Engineer: The target is a phage tail assembly protein from Allobaculum stercoricanis, possibly just one domain: MAQKFSFKKLKKAIFPVELPDGTTVTLREPTKAELEAINDAGQQEDMVSLLALALSANLEGKTFSAEDFDEFSVTELLQFSQAYTDFINELYPKN

The starting design is a 67-residue minibinder: MPRRSSLLRFMMRFSNRFLDEHPDDDDPDEEFEELIEELADDGISPDEIELVLPFFEFMRKIRRILS

Where do they meet?

Analyst: The binder's first and third helices lie against a mostly helical site. The target offers nonpolar side chains such as Met47, Leu50 and Leu78, with Glu45 and Tyr92 in loops. All structures and binding effects here are computed estimates, untested by experiment. Each variant is built on and compared with the reference, the best design so far.

Engineer: What does Lys61Gln/Ile62Leu/Leu66Tyr do in helix 3?

Analyst: The predicted effect is negative. Lys61 hydrogen-bonds to the backbone of target Tyr92, while Ile62 and Leu66 rest against the target helix bearing Asn39. The variant has no reliable placement, so the responsible change is unclear.

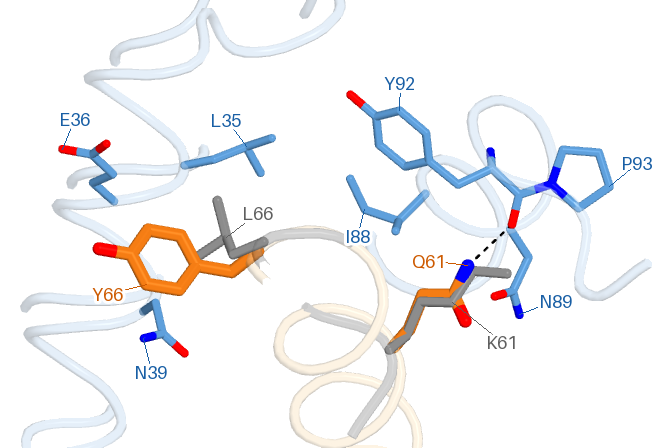
Lys61Gln and Leu66Tyr near target Leu35, Asn39 and Tyr92, with old side chains gray, new ones orange and target residues blue. These views use one predicted model apiece and draw its polar contacts as dashes; the description keeps to bonds found in a majority of the models.

Engineer: And Arg4Leu/Arg13His/Asn16Ser in helix 1?

Analyst: Negative in the prediction, with an uncertain binding position. Arg13 forms a salt bridge with target Glu45, and Asn16 hydrogen-bonds to the target backbone at Gly42 and Gln43. Shorter replacements may not reach those partners.

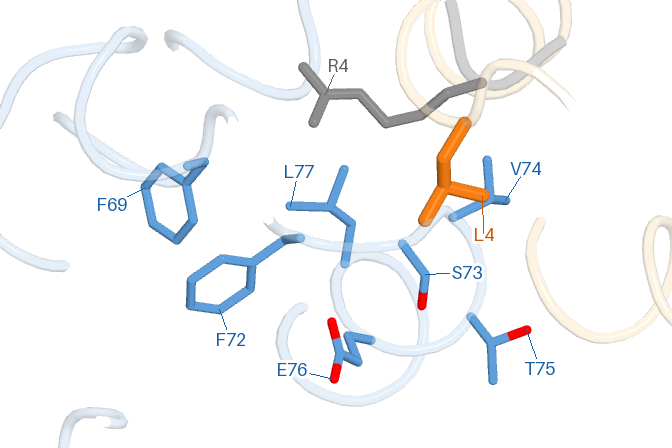
Arg4Leu near target Phe72 and Val74, overlaid on the reference pose.

Engineer: How about Arg4Phe/Arg13Tyr/Glu48Ala?

Analyst: A large negative effect is predicted. Three charges go, including the partner of target Glu45, although Arg4 and Glu48 only graze the area around target Val74. No dependable complex emerges to separate their roles.

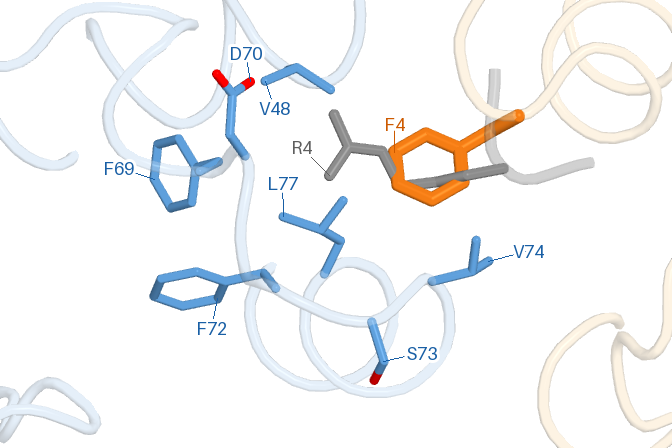
Arg4Phe near target Phe69, Phe72 and Val74.

Engineer: What if we reverse one charge, with Arg9Glu?

Analyst: The predicted effect is neutral. Both side chains merely brush target Glu45, perhaps too lightly for charge to matter here.

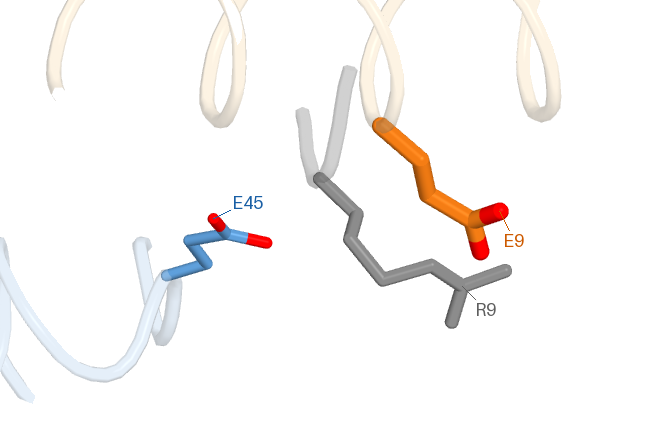
Arg9Glu beside target Glu45.

Engineer: Then Met12Lys?

Analyst: Its predicted effect is negative. Met12 nestles against target Gly42, Glu45 and Met47. The variant's position is unresolved, but this spot probably suits a nonpolar chain better than a charged one, despite the nearby acid.

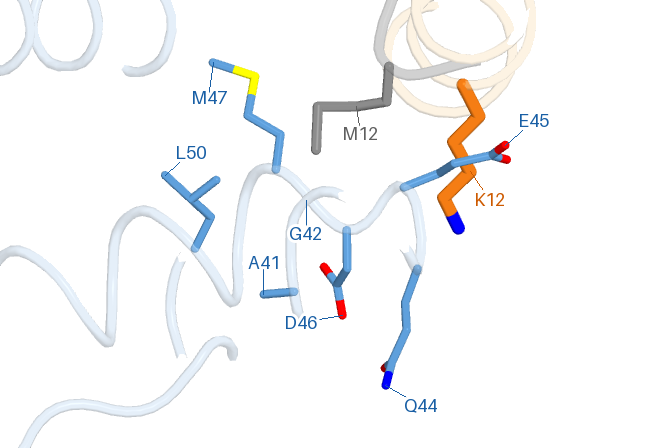
Met12Lys near target Gly42, Glu45 and Met47.

Engineer: What comes of Arg13Asn/Asn16His/Glu48Val?

Analyst: The modeled effect is negative, and the docking is uncertain. This removes the salt bridge to target Glu45 and replaces the amide that bonds to the target backbone. Either could matter, as could Val48.

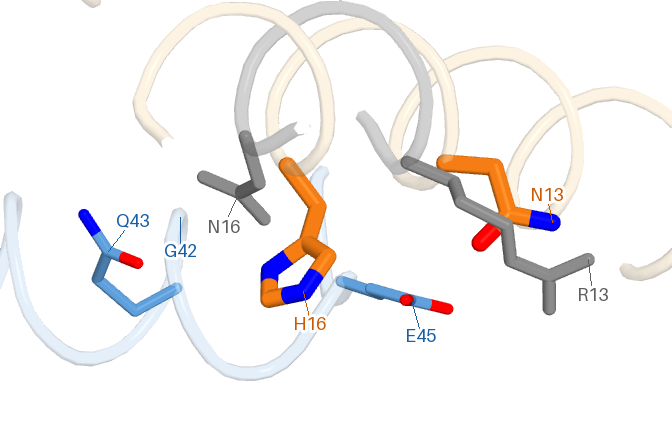
Arg13Asn and Asn16His near target Gly42, Gln43 and Glu45.

Engineer: Back in helix 3, Pro54His/Met59Thr/Leu66Met?

Analyst: That gives a negative predicted effect, without a settled pose. Pro54 only skims the target, but Met59 covers target Gly42, and Leu66 meets target Leu35, Glu36 and Asn39. Disturbed packing is plausible, though no single change is isolated.

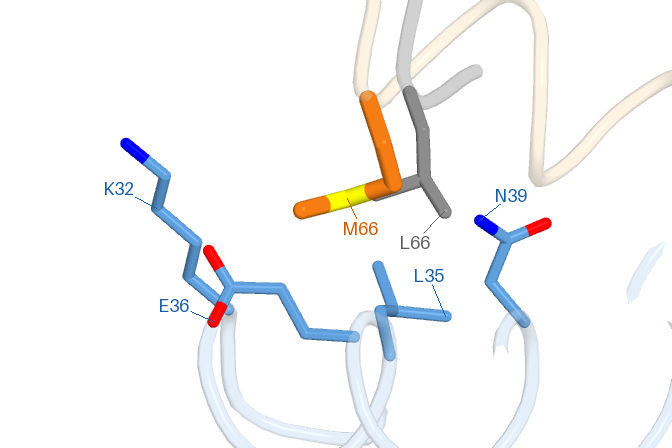
Leu66Met near target Leu35, Glu36 and Asn39.

Engineer: What about Phe55Glu?

Analyst: The predicted effect is strongly negative. The phenylalanine ring lies against target Met47. Glutamate yields no trustworthy arrangement, probably because burying a carboxylate on that nonpolar surface is costly.

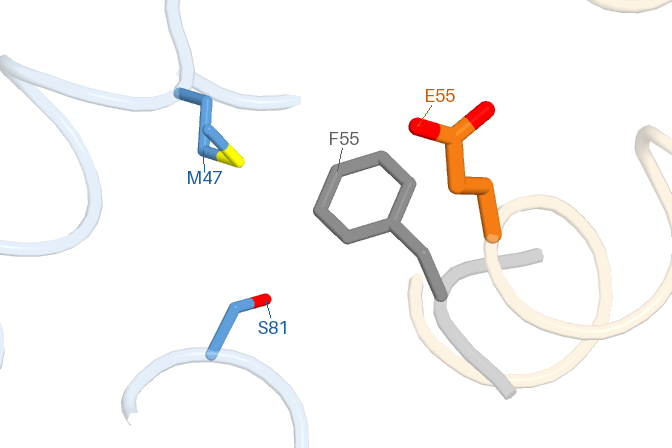
Phe55Glu near target Met47 and Ser81.

Engineer: And Leu8Val/Phe55Ser/Phe58Tyr?

Analyst: Strongly negative in the model, with no clear binding mode. Leu8 and Phe55 both touch target Met47, and both shrink. Position 58 gains a hydroxyl among target Leu50, Tyr84, Thr85 and Ile88. Together, these probably erode the hydrophobic center.

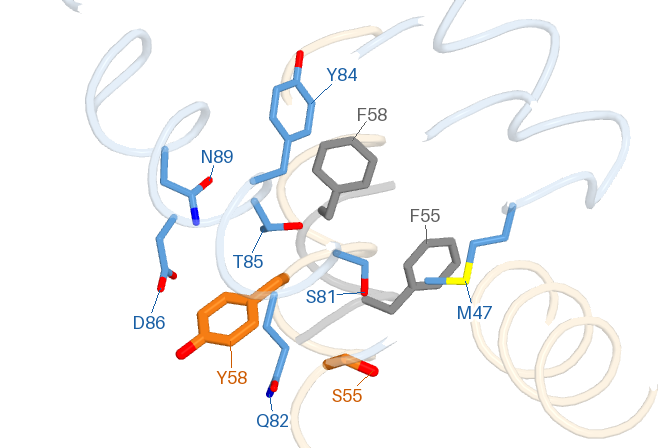
Phe55Ser and Phe58Tyr near target Met47, Tyr84 and Thr85.

Engineer: What does Arg13Tyr do alone?

Analyst: It is predicted to make little difference. Tyrosine loses the salt bridge but still leans on target Glu45, and binder Arg63 picks up target Gln43. The bridge seems dispensable, so this change alone does not explain Arg4Phe/Arg13Tyr/Glu48Ala.

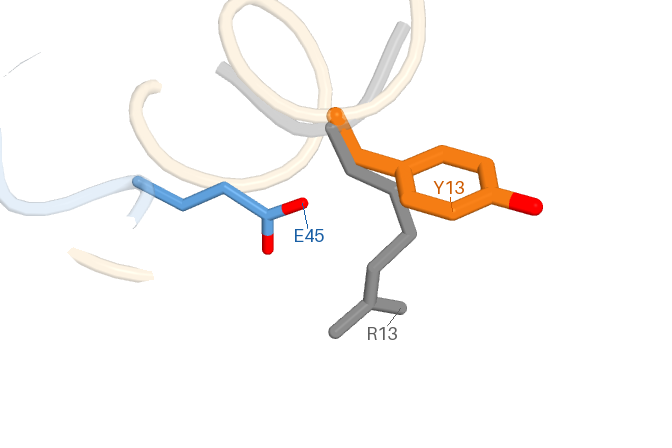
Arg13Tyr beside target Glu45.

Engineer: Suppose the tyrosine goes one turn along, as Asn16Tyr.

Analyst: There the predicted effect is negative, and placement becomes unreliable. Asparagine's small amide suits the target backbone at Gly42 and Gln43, and a bulky ring probably cannot reproduce those hydrogen bonds.

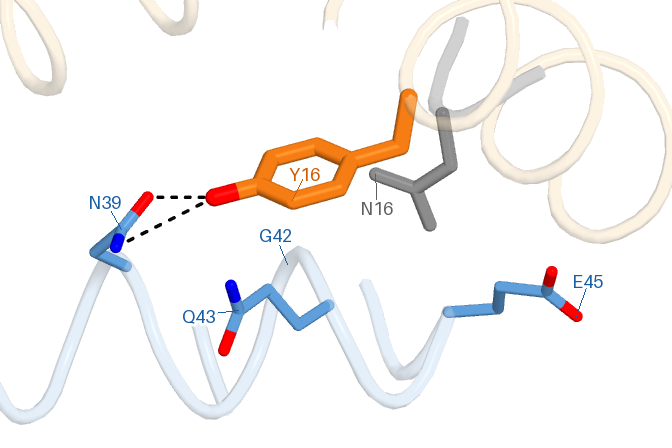
Asn16Tyr near target Gly42 and Gln43.

Engineer: And Arg4Tyr?

Analyst: The predicted effect is roughly nil. Tyrosine sits more firmly on target Val74 than arginine does, but binder Lys61 stops packing against target Tyr92. The two may offset each other.

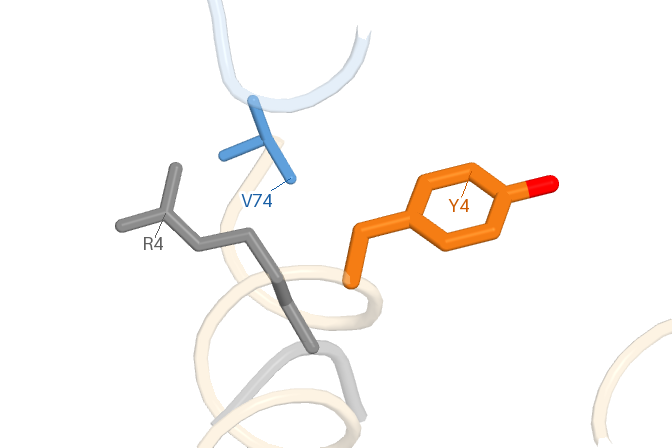
Arg4Tyr beside target Val74, with the reference binder overlaid on the variant's pose.

Engineer: How does Glu50Ala/Phe58Leu/Arg64Trp fare?

Analyst: The predicted effect is strongly positive, making this the new reference. Leu58 keeps phenylalanine's partners, target Leu50, Tyr84, Thr85 and Ile88. Trp64 lightly touches target Tyr92 and Pro93, while Ala50 has no lasting contact. Binder Pro54 gains a backbone hydrogen bond to target Thr85, and binder Ile62 reaches target Leu35. Helix 3 may seat better, but the three changes share the credit.

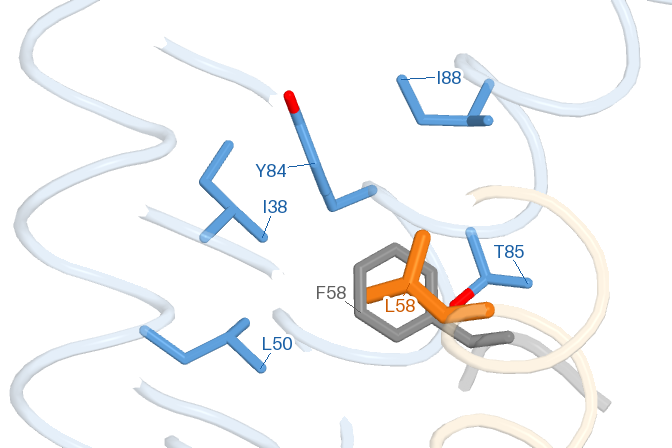
Phe58Leu among target Leu50, Tyr84, Thr85 and Ile88.

Engineer: From there, Leu7Arg/Arg9Lys/Phe32Leu?

Analyst: The modeled effect is positive, and all three carry forward. In the reference, Arg9 now forms a salt bridge with target Glu45, whereas Lys9 simply lies against it. Binder positions 7 and 32 have no consistent target contact before or after, so contacts do not explain the gain.

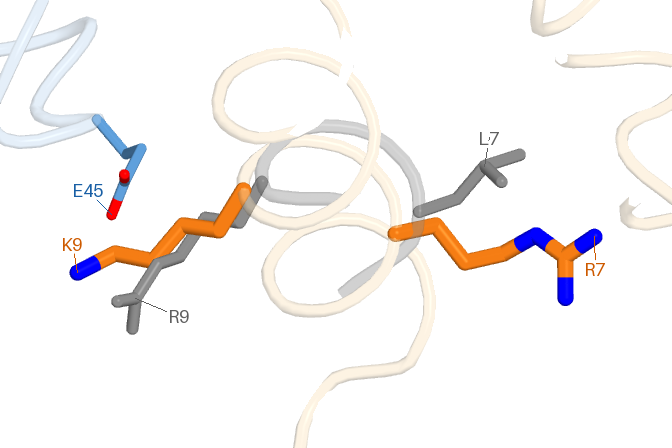
Arg9Lys and Leu7Arg, shown with target Glu45.

Engineer: What happens with Lys61Leu/Trp64Thr/Leu66Tyr?

Analyst: The prediction shows a large negative effect. Leu61 touches target Ile88 and Asn89 but loses Tyr92, having no amine for the backbone hydrogen bond. Thr64 gives up tryptophan's contact with target Lys94. Tyr66 bonds to the backbone of target Lys32 but leaves Asn39. The helix end seems to lose its grip.

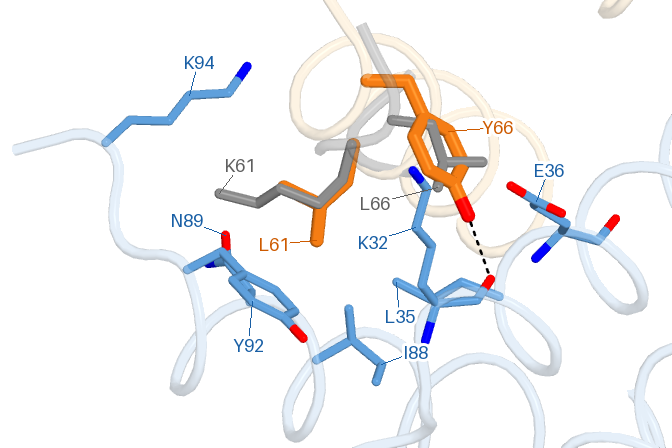
Lys61Leu and Leu66Tyr near target Lys32, Leu35, Ile88 and Tyr92.

Engineer: And Leu58Trp?

Analyst: Its predicted effect is sharply negative. Tryptophan reaches target Ile38, Leu51, Ala54 and Ser81, but abandons Thr85 and Ile88. This pocket accepts leucine or phenylalanine, so the larger double ring may force a poorer fit despite its new neighbors.

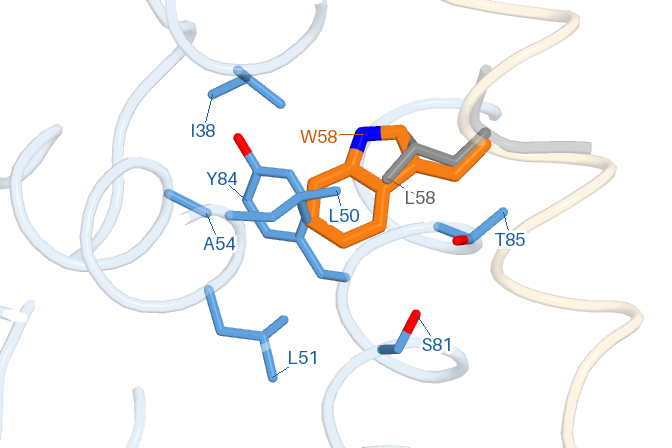
Leu58Trp among target Ile38, Leu50, Ser81 and Tyr84.

Engineer: What about Pro28Leu/Lys61Gln/Leu66Ala?

Analyst: A strongly negative effect is expected. Gln61 retains the hydrogen bond to target Tyr92 but loses the packing there and on Asn89. Ala66 only grazes target Glu36 and Asn39, and position 28 stays off the interface. Binder Arg60 approaches the like-charged target Lys94, and binder Leu8, Met12 and Phe55 each lose a contact, suggesting wider loosening.

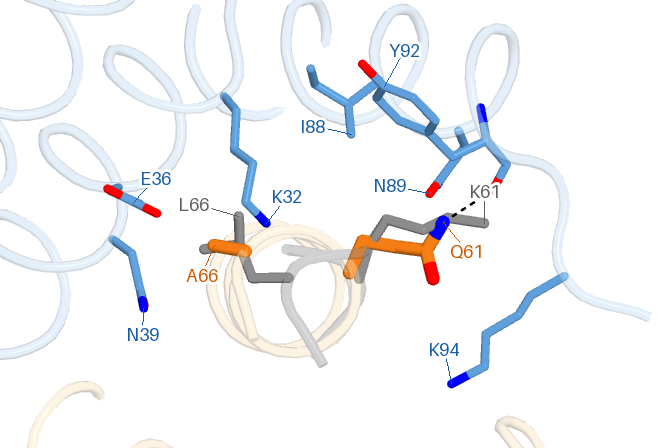
Lys61Gln and Leu66Ala near target Glu36, Asn39 and Tyr92.

Engineer: And Met12Arg/Met59Ala/Arg63Gly?

Analyst: The predicted effect is heavily negative, with no convincing pose. Met12 and Met59 cover the target around Met47 and Gly42, while Arg63 hardly touches it. A charge at 12, lost bulk at 59 and a helix-weakening glycine could each contribute.

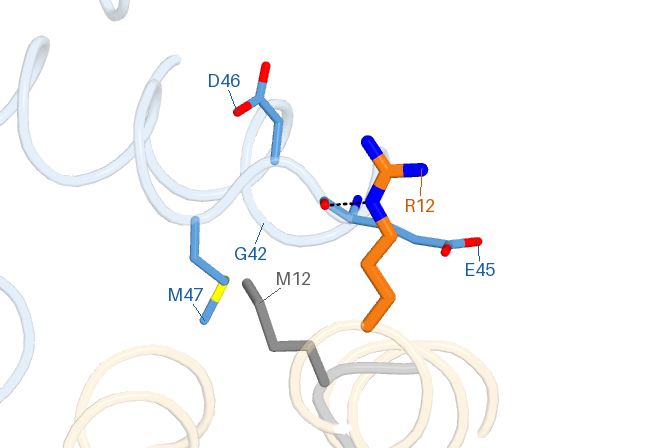
Met12Arg near target Glu45, Asp46 and Met47.

Engineer: What does Pro54Val do?

Analyst: The predicted effect is positive, so it is kept. Proline contacts target Gln82 and has a backbone hydrogen bond to Thr85. Valine loses that bond but spans target Leu78, Ser81 and Gln82. Elsewhere, binder Arg4 bonds to the target backbone at Phe69 and Phe72, and binder Asn16 at Gln43, while binder Leu8, Met12 and Leu58 each shed a contact. Broader packing and a more regular helix may explain the gain.

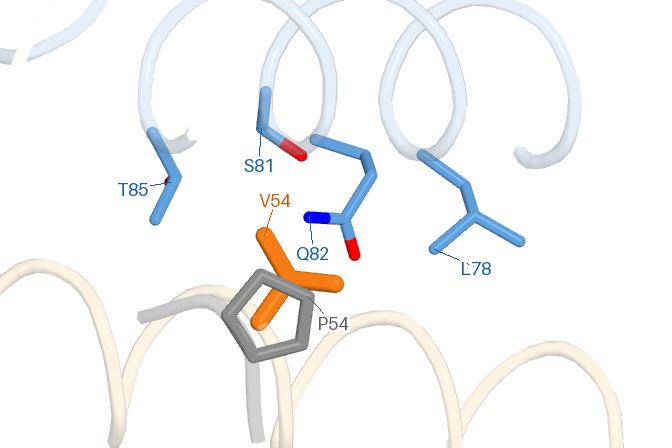
Pro54Val near target Leu78, Ser81, Gln82 and Thr85.

Engineer: Which design comes out best?

Analyst: The one carrying Leu7Arg/Arg9Lys/Phe32Leu/Glu50Ala/Pro54Val/Phe58Leu/Arg64Trp. Its modeled interface is confident, and its predicted binding is far better than the start's: MPRRSSRLKFMMRFSNRFLDEHPDDDDPDEELEELIEELADDGISPDEIALVLVFFELMRKIRWILS

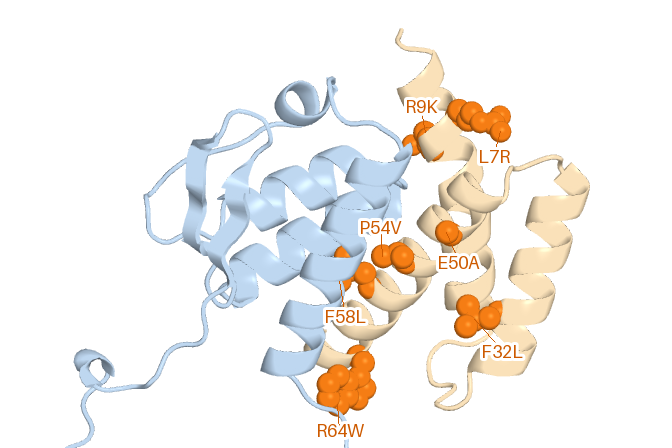
The final complex, with the target pale blue, the binder pale orange and changed side chains as orange spheres.

Engineer: So what does this target want from a binder?

Analyst: The predictions favor a nonpolar center: binder Met12, Leu51 and Phe55 on target Met47, Val54 beside target Leu78, and a moderately sized residue such as Leu58 against target Tyr84 and Thr85. Binder Met59, Ile62 and Leu66 cover the target helix around Asn39, though the evidence for those positions comes from combined changes.

At the edges, they favor a small amide at binder 16 for the target backbone, and Lys61, which both packs and hydrogen-bonds near target Tyr92, with Trp64 alongside. Binder positions 4, 9 and 13 appear more forgiving. The predictions argue against charge at 12 or 55, tyrosine at 16 and tryptophan at 58.